# Substitutions in a minibinder against a stress-response A/B barrel protein

The target is a bacterial stress-response A/B barrel domain-containing protein. Its site combines a largely hydrophobic N-terminal stretch with strands and a helical region bearing aromatic and charged side chains.

Target sequence: MQRIRISMLGTGLVFAAGVLTGWYLGTGDQQDAHALQAQAQGSGQWLAHNVYFSLKDNSPQAKARLVEACRKYLSGHEGTVFFAAGVLAEDLNRPVNDRDFDVGLHIVFKDKAAHDRYQEHPRHKQFIEENQANWKKVRVFDSYVTPKP

The binder has 70 residues arranged in two helices.

Starting binder sequence: NSSQKLFMKLVKKLMKESYEAMEQAYDEAYEILDETGDLKKAEDHLAKRAKEVQKQFDDDLEILKAAFMI

In silico complex, binder last:
């Protein structure tokens, strides 16, 4: 009895969408922007870099592993003035609390140049490579902040 | 540069995972056909699984793009 073949044509296009966009390949020249930003940062302001992760597996163990990975790879970068990582404060549930995350990362840099070096650092890339598979959503909030004397 | 190379490496991993999921979906459809003789049921299962695999790839790719902005 001859087997009926199920056509592969209905599935052959599943992987073509949007994989190699020129947008990612065209973002490579940041040195000119870096020089302009360094000039703009003479105002004494720091850069507060806040990242909120939602996890696919958000068990207490998975959250603890990501917090430790943040400490391992993302702390101690040159120009960091503050570092902390932790989990959603479950007991703060007022209507204005945005609770749509599992892990919060809070870094303050002395300037944008320090942030840009952090973002290109080998340890930062290792952090992404080892951990990104469990991320469901990532949100970033960057602010220039004036420290109190 | 090295960030672009890492991004492309991780995209390749996502594509491999999607390919493997489609191979599994085809095996599931052939099992349905072999067990039931119902070609329409096998084809409907494959179509459903293909949509799920595509959605998972699209979602993972968007997360991967965001990851390189942290």
């Amino acid at each position: 009895m001859q087997r009926i073949r199920i056509s592969m044509l209905g599935t052959g296009l599943v992987f073509a969408a949007g994989v190699l966009t020129g947008w990612y390949l065209g973002t490579g020249d940041q040195q000119d922007a870096h020089a302009l930003q360094a000039q703009a940062q003479g105002s004494g302001q720091w850069l507060a870099h806040n990242v909120y992760f939602s996890l696919k597996d958000n068990s207490p163990q998975a959250k603890a592993r990501l917090v430790e990975a943040c400490r391992k790879y993302l702390s101690g970068h040159e120009g960091t003035v503050f570092f902390a990582a932790g989990v959603l404060a479950e007991d703060l549930n007022r209507p204005v609390n945005d609770r749509d995350f599992d892990v919060g990362l809070h870094i303050v840099f002395k300037d944008k140049a320090a942030h840009d070096r952090y973002q290109e650092h080998p340890r930062h890339k290792q952090f992404i490579e080892e951990n990104q598979a469990n991320w469901k959503k990532v949100r970033v909030f960057d602010s220039y902040v004036t420290p109190k004397p | 540069n090295s960030s672009q190379k890492l991004f492309m490496k991780l995209v390749k991993k996502l594509m491999k995972e999607s390919y493997e999921a489609m191979e599994q979906a085809y095996d599931e459809a052939y099992e349905i056909l072999d067990e039931t003789g119902d070609l329409k049921k096998a084809e409907d299962h494959l179509a459903k699984r293909a949509k799920e695999v595509q959605k998972q790839f699209d979602d993972d790719l968007e997360i991967l793009k965001a990851a390189f902005m942290i």

At the start, binder helix 1 runs from target Lys125 and Glu129 past Phe15 to Ile6. Helix 2 returns toward target Trp135 and Gln119. All structures and binding changes described here come from computation, and none has been observed experimentally. Each step alters the parent, meaning the best design so far.

## Step 1. What does M69F do at the end of helix 2?

Prediction: Computed binding goes up sharply, and M69F is carried forward. Like methionine, Phe69 hydrogen-bonds to target Gln119 through its backbone. Binder Ser2, Ile63 and Ala67 gain packing against target Lys125, Lys137 and Ile128, respectively, while contacts with target Gln132 and Phe127 are lost. The rigid ring may seat this end of the helix better than a flexible chain.

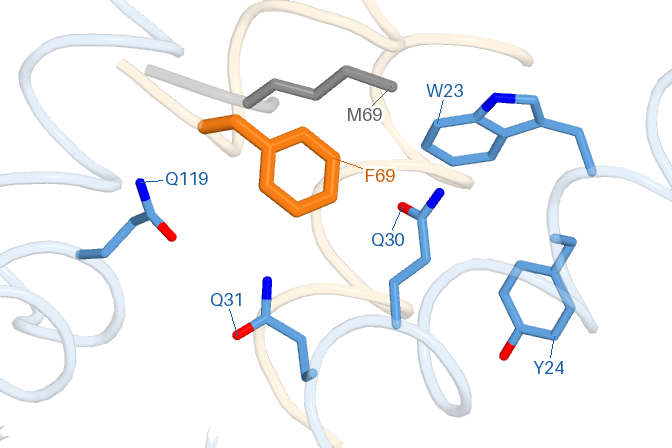
M69F, with the old side chain in gray, the new one in orange, and target Trp23, Tyr24, Gln30, Gln31 and Gln119 in blue. Each close-up shows one of several predicted models, with close polar atoms joined by dashes; a bond that most other predictions lack is treated as absent in the text.

## Step 2. How does L6F fare early in helix 1?

Prediction: The variant ranks lower, so Leu6 stays. Leucine lies against target Lys125 and Glu129, and phenylalanine keeps both while also reaching Ile128. Despite the added contact, a broad ring may fit this helical surface less comfortably.

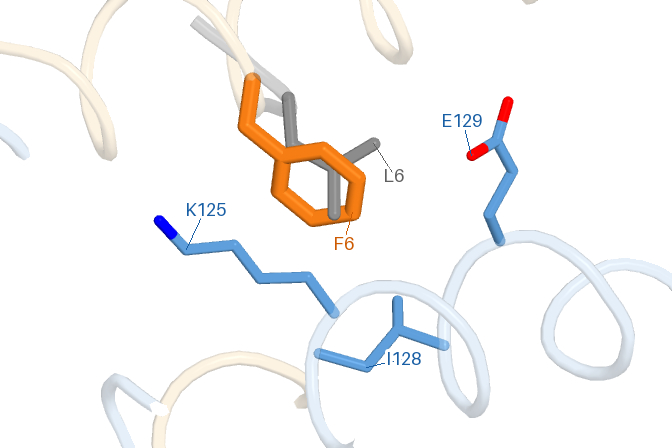
L6F with target Lys125, Ile128 and Glu129.

## Step 3. What follows from Q54Y in the middle of helix 2?

Prediction: Q54Y is predicted to be damaging and is dropped. Binder Gln54 only grazes target Phe15, whereas tyrosine rests against Thr11 and Phe15. The binder shifts, however, and helix 1 loses contacts with target Lys125, Leu13 and Ile6. Making room for the ring appears to cost packing elsewhere.

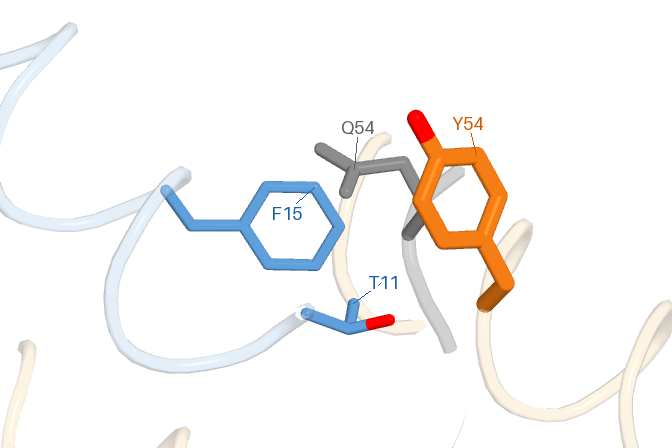
Q54Y with target Thr11 and Phe15.

## Step 4. How does Q56R in helix 2 compare with the parent?

Prediction: It ranks about the same and is not kept. Binder Gln56 brushes target Lys56, and arginine finds no lasting partner. A positive charge could repel that lysine, but the flexible side chain can probably point away.

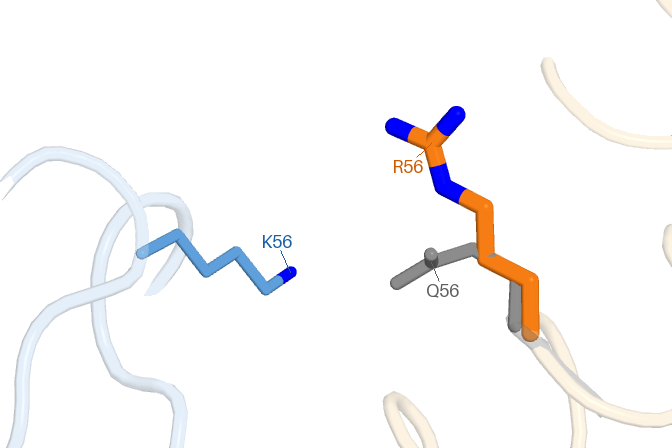
Q56R with target Lys56.

## Step 5. What happens when L46V shortens a helix 2 side chain?

Prediction: Computed binding is essentially unchanged, and the parent keeps Leu46. Leucine has marginal contact with target Ile6, as valine does with Ile6 and Thr11. Binder Ser3 loses its hydrogen bond to target Glu120 without evident cost. Position 46 seems to contribute little direct packing in this parent.

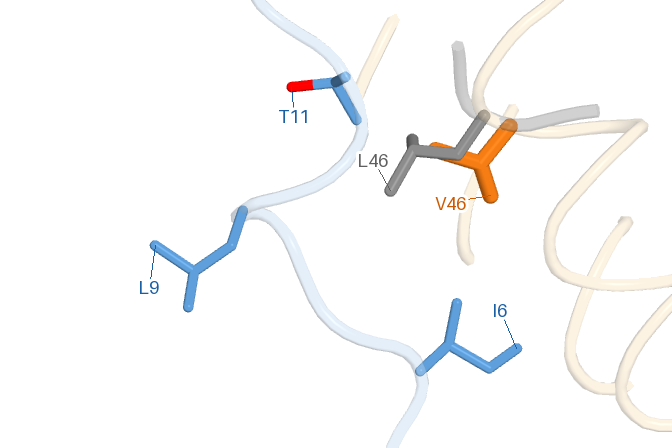
L46V with target Ile6, Leu9 and Thr11.

## Step 6. What is the effect of adding a hydroxyl with F69Y?

Prediction: The substitution is predicted to be tolerated, with no clear gain, so Phe69 remains. Tyrosine preserves the backbone hydrogen bond to target Gln119 and also leans against that residue, while binder Leu61 meets target Val19. The similar ranking suggests that the shared six-membered ring matters more than the hydroxyl.

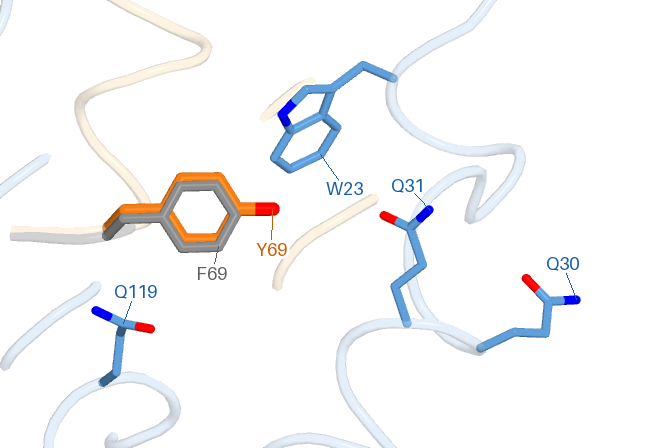
F69Y with target Trp23, Gln30, Gln31 and Gln119.

## Step 7. What does L64F do late in helix 2?

Prediction: Predicted binding is weaker, and Leu64 is retained. Phenylalanine turns a glancing contact with target Gln132 into fuller packing, so the contacts alone do not explain the decline. A bulky nonpolar ring may be a poor neighbour for that polar amide.

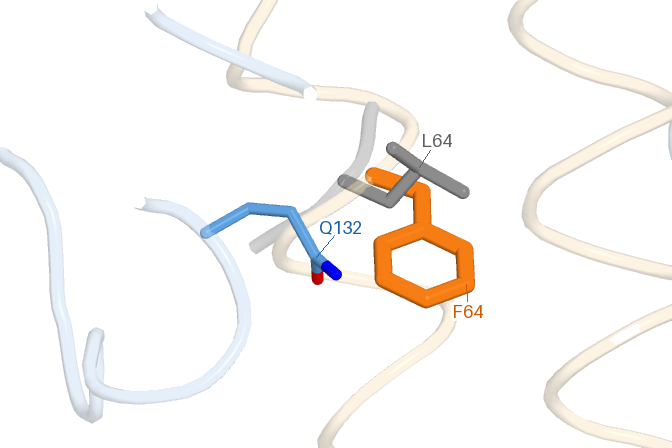
L64F with target Gln132.

## Step 8. How does the charge reversal E43R fare in helix 2?

Prediction: The variant ranks level with the parent, which stands. Binder Glu43 skims target Arg5 and Ile6, while arginine holds no steady contact. The binder shifts, losing helix 1 packing with target Leu13 and Ile6. Any attraction between the glutamate and target Arg5 is probably minor.

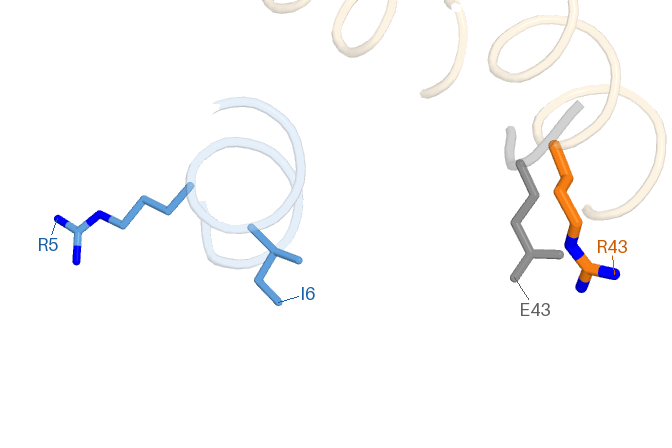
E43R with target Arg5 and Ile6.

## Step 9. What happens when F69H changes the type of ring?

Prediction: Computed binding goes down, so Phe69 stays. Histidine keeps the backbone bond to target Gln119, and binder Ile70 gains backbone bonds to target His49 and Gln119. Packing contacts with target Lys125, Ile128 and Val138 are lost. The smaller, more polar ring may support the surrounding interface less well.

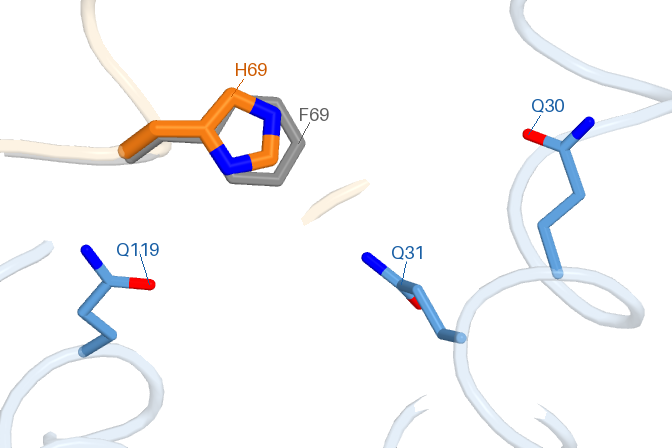
F69H with target Gln30, Gln31 and Gln119.

## Step 10. What comes of adding a negative charge to helix 2 with A47E?

Prediction: Predicted binding holds steady, and the parent is unchanged. Neither alanine nor glutamate engages the target consistently. The carboxylate probably stays in water, where it has little to gain or lose.

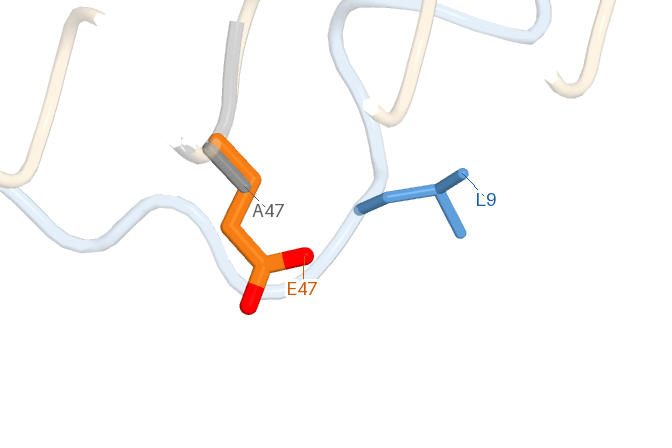
A47E with target Leu9.

## Step 11. How does L39M fare early in helix 2?

Prediction: L39M is predicted to be tolerated but brings no advantage, so it is set aside. Leucine contacts target Ile6, whereas methionine contacts Ile4, and binder Tyr30 picks up target Arg5. One hydrophobic contact seems to stand in for another.

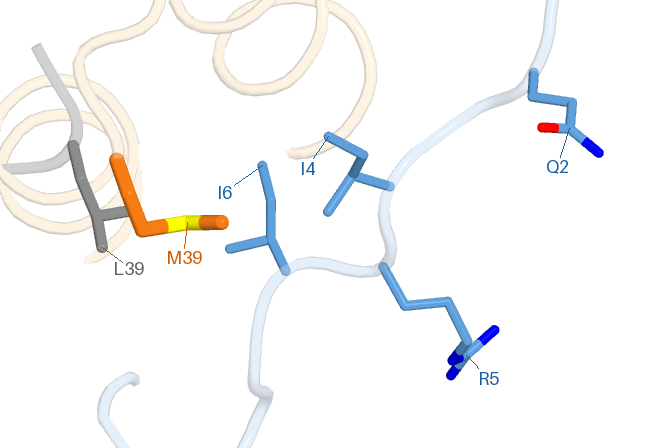
L39M with target Gln2, Ile4, Arg5 and Ile6.

## Step 12. What does removing one carbon with I63V do late in helix 2?

Prediction: The variant ranks higher and becomes the parent, now M69F+I63V. Isoleucine touches target Trp135, Lys136 and Lys137, and valine keeps only Trp135 and Lys136. The smaller branched side chain may settle more easily beside the tryptophan, though no new contact accounts for the gain.

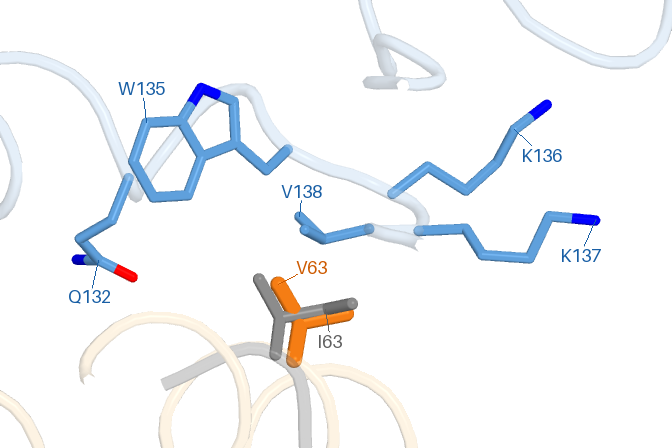
I63V with target Gln132, Trp135, Lys136, Lys137 and Val138.

## Step 13. How does L6F fare in the parent carrying Val63?

Prediction: Predicted binding is again weaker, and Leu6 stays. As before, phenylalanine adds target Ile128 to Lys125 and Glu129. This time binder Leu10 and Val53 lose target Gln132 and Phe15, respectively, and binder Tyr30 loses its hydrogen bond to the backbone of target Ile6. A penalty in both backgrounds suggests that the ring itself fits poorly.

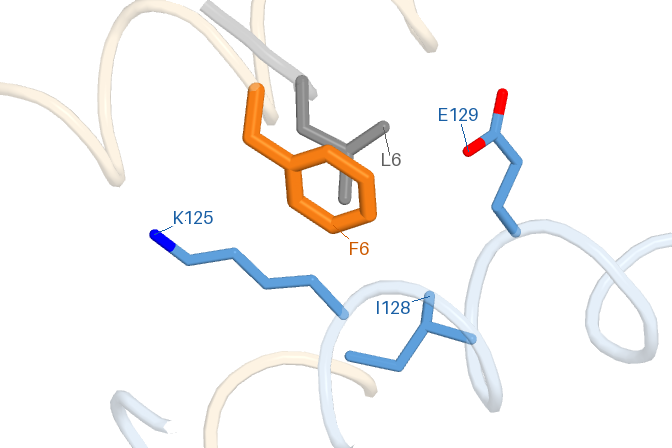
L6F with target Lys125, Ile128 and Glu129.

## Step 14. What happens when F69Q swaps the ring for an amide?

Prediction: Computed binding goes down steeply, and the substitution is rejected. The backbone bond to target Gln119 survives. Contacts with target Thr11 and Gln132 appear elsewhere, while binder Tyr30 loses its bond to target Ile6. Every residue tried at position 69 makes the Gln119 bond, so the differences probably arise from side-chain shape and polarity.

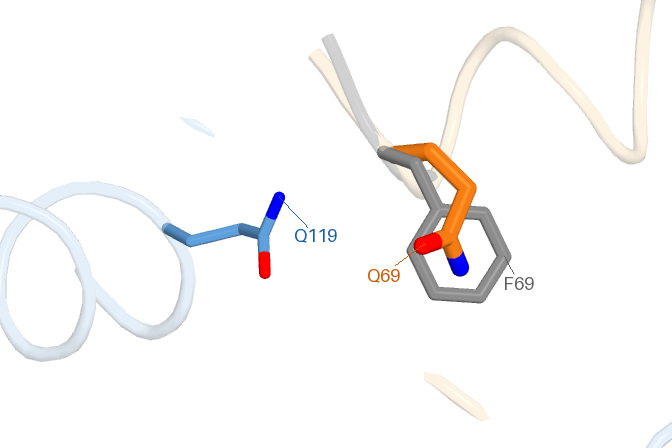
F69Q with target Gln119.

## Step 15. What does Q4I do near the start of helix 1?

Prediction: The ranking hardly moves, and Gln4 is kept. Both side chains lie against target Tyr24. New contacts with target Val19 and Thr27 accompany lost ones with Glu129 and Phe15. The tyrosine ring apparently accepts either a polar or a hydrophobic neighbour.

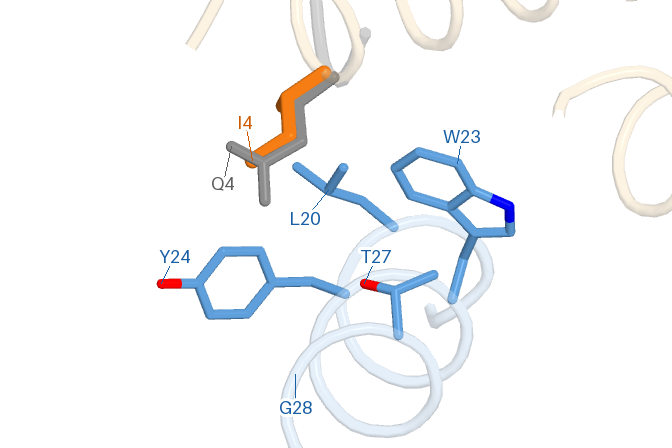
Q4I with target Leu20, Trp23, Tyr24, Thr27 and Gly28.

## Step 16. What follows from removing a helix 2 charge with K65Q?

Prediction: Computed binding stays about the same, so the parent keeps Lys65. Lysine rests against target Trp23, whereas glutamine contacts Gly22 and hydrogen-bonds to its backbone. Binder Gln4 also loses target Tyr24. The new bond may simply offset the lost packing.

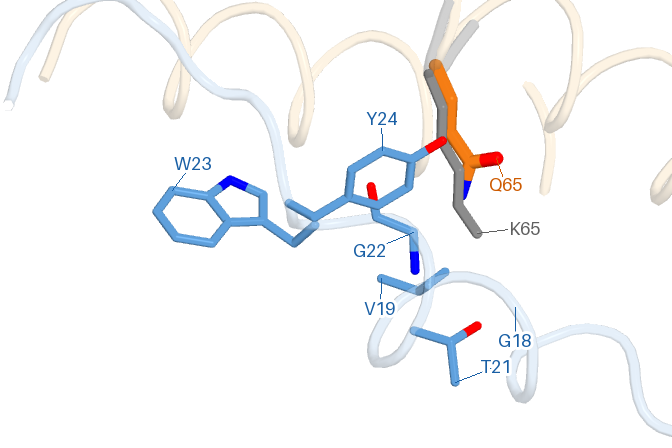
K65Q with target residues including Gly22, Trp23 and Tyr24.

## Step 17. How does M15Q fare in the middle of helix 1?

Prediction: M15Q is predicted to be advantageous and is carried forward. Binder Met15 has no stable target contact, but glutamine hydrogen-bonds to the backbone of target Phe15. An amide suits a loop, whose backbone groups are often free to pair. That bond plausibly outweighs the contacts that binder Gln4 and Lys65 lose with target Tyr24 and Trp23.

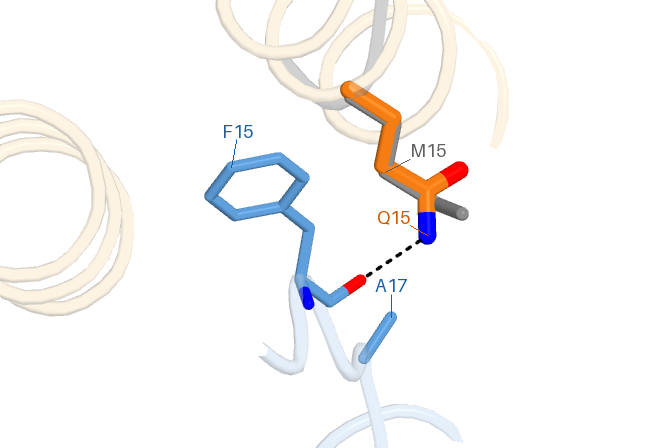
M15Q with target Phe15 and Ala17.

## The resulting design

The best design is M15Q+I63V+M69F. It ranks far higher than the start, and its interface is predicted with confidence.

Final binder sequence: NSSQKLFMKLVKKLQKESYEAMEQAYDEAYEILDETGDLKKAEDHLAKRAKEVQKQFDDDLEVLKAAFFI

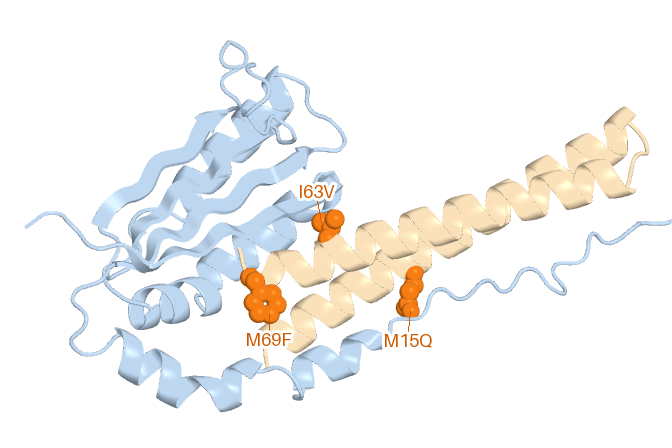
The whole final complex, with the target in pale blue, the binder in pale orange and the M15Q+I63V+M69F side chains as orange spheres.

## What does this target want from a binder?

In the model, the binder's C-terminal end holds one part of the site. Binder Val63, Ala67 and Phe68 cover target Trp135 and Ile128, while binder Ile70 reaches target Val51, Phe53 and Phe127. Binder Met22, Tyr26, Tyr30, Gln54 and Phe57 line the target's N-terminal stretch. Salt bridges join binder Lys9 to target Glu129 and binder Asp60 to target Lys56. Most of these positions are never varied, so their importance is inferred from contacts.

The predictions favor phenylalanine or tyrosine at binder position 69, well ahead of methionine or glutamine and also ahead of histidine. They prefer compact, hydrophobic valine at 63, and glutamine at 15, where it can pair with the target's backbone. The substitutions tried at 4, 39, 43, 46, 47, 56 and 65 make little difference. At 6, 54 and 64, the predictions favor keeping leucine, glutamine and leucine and avoiding the aromatic replacements tried, each of which adds local contact yet ranks lower.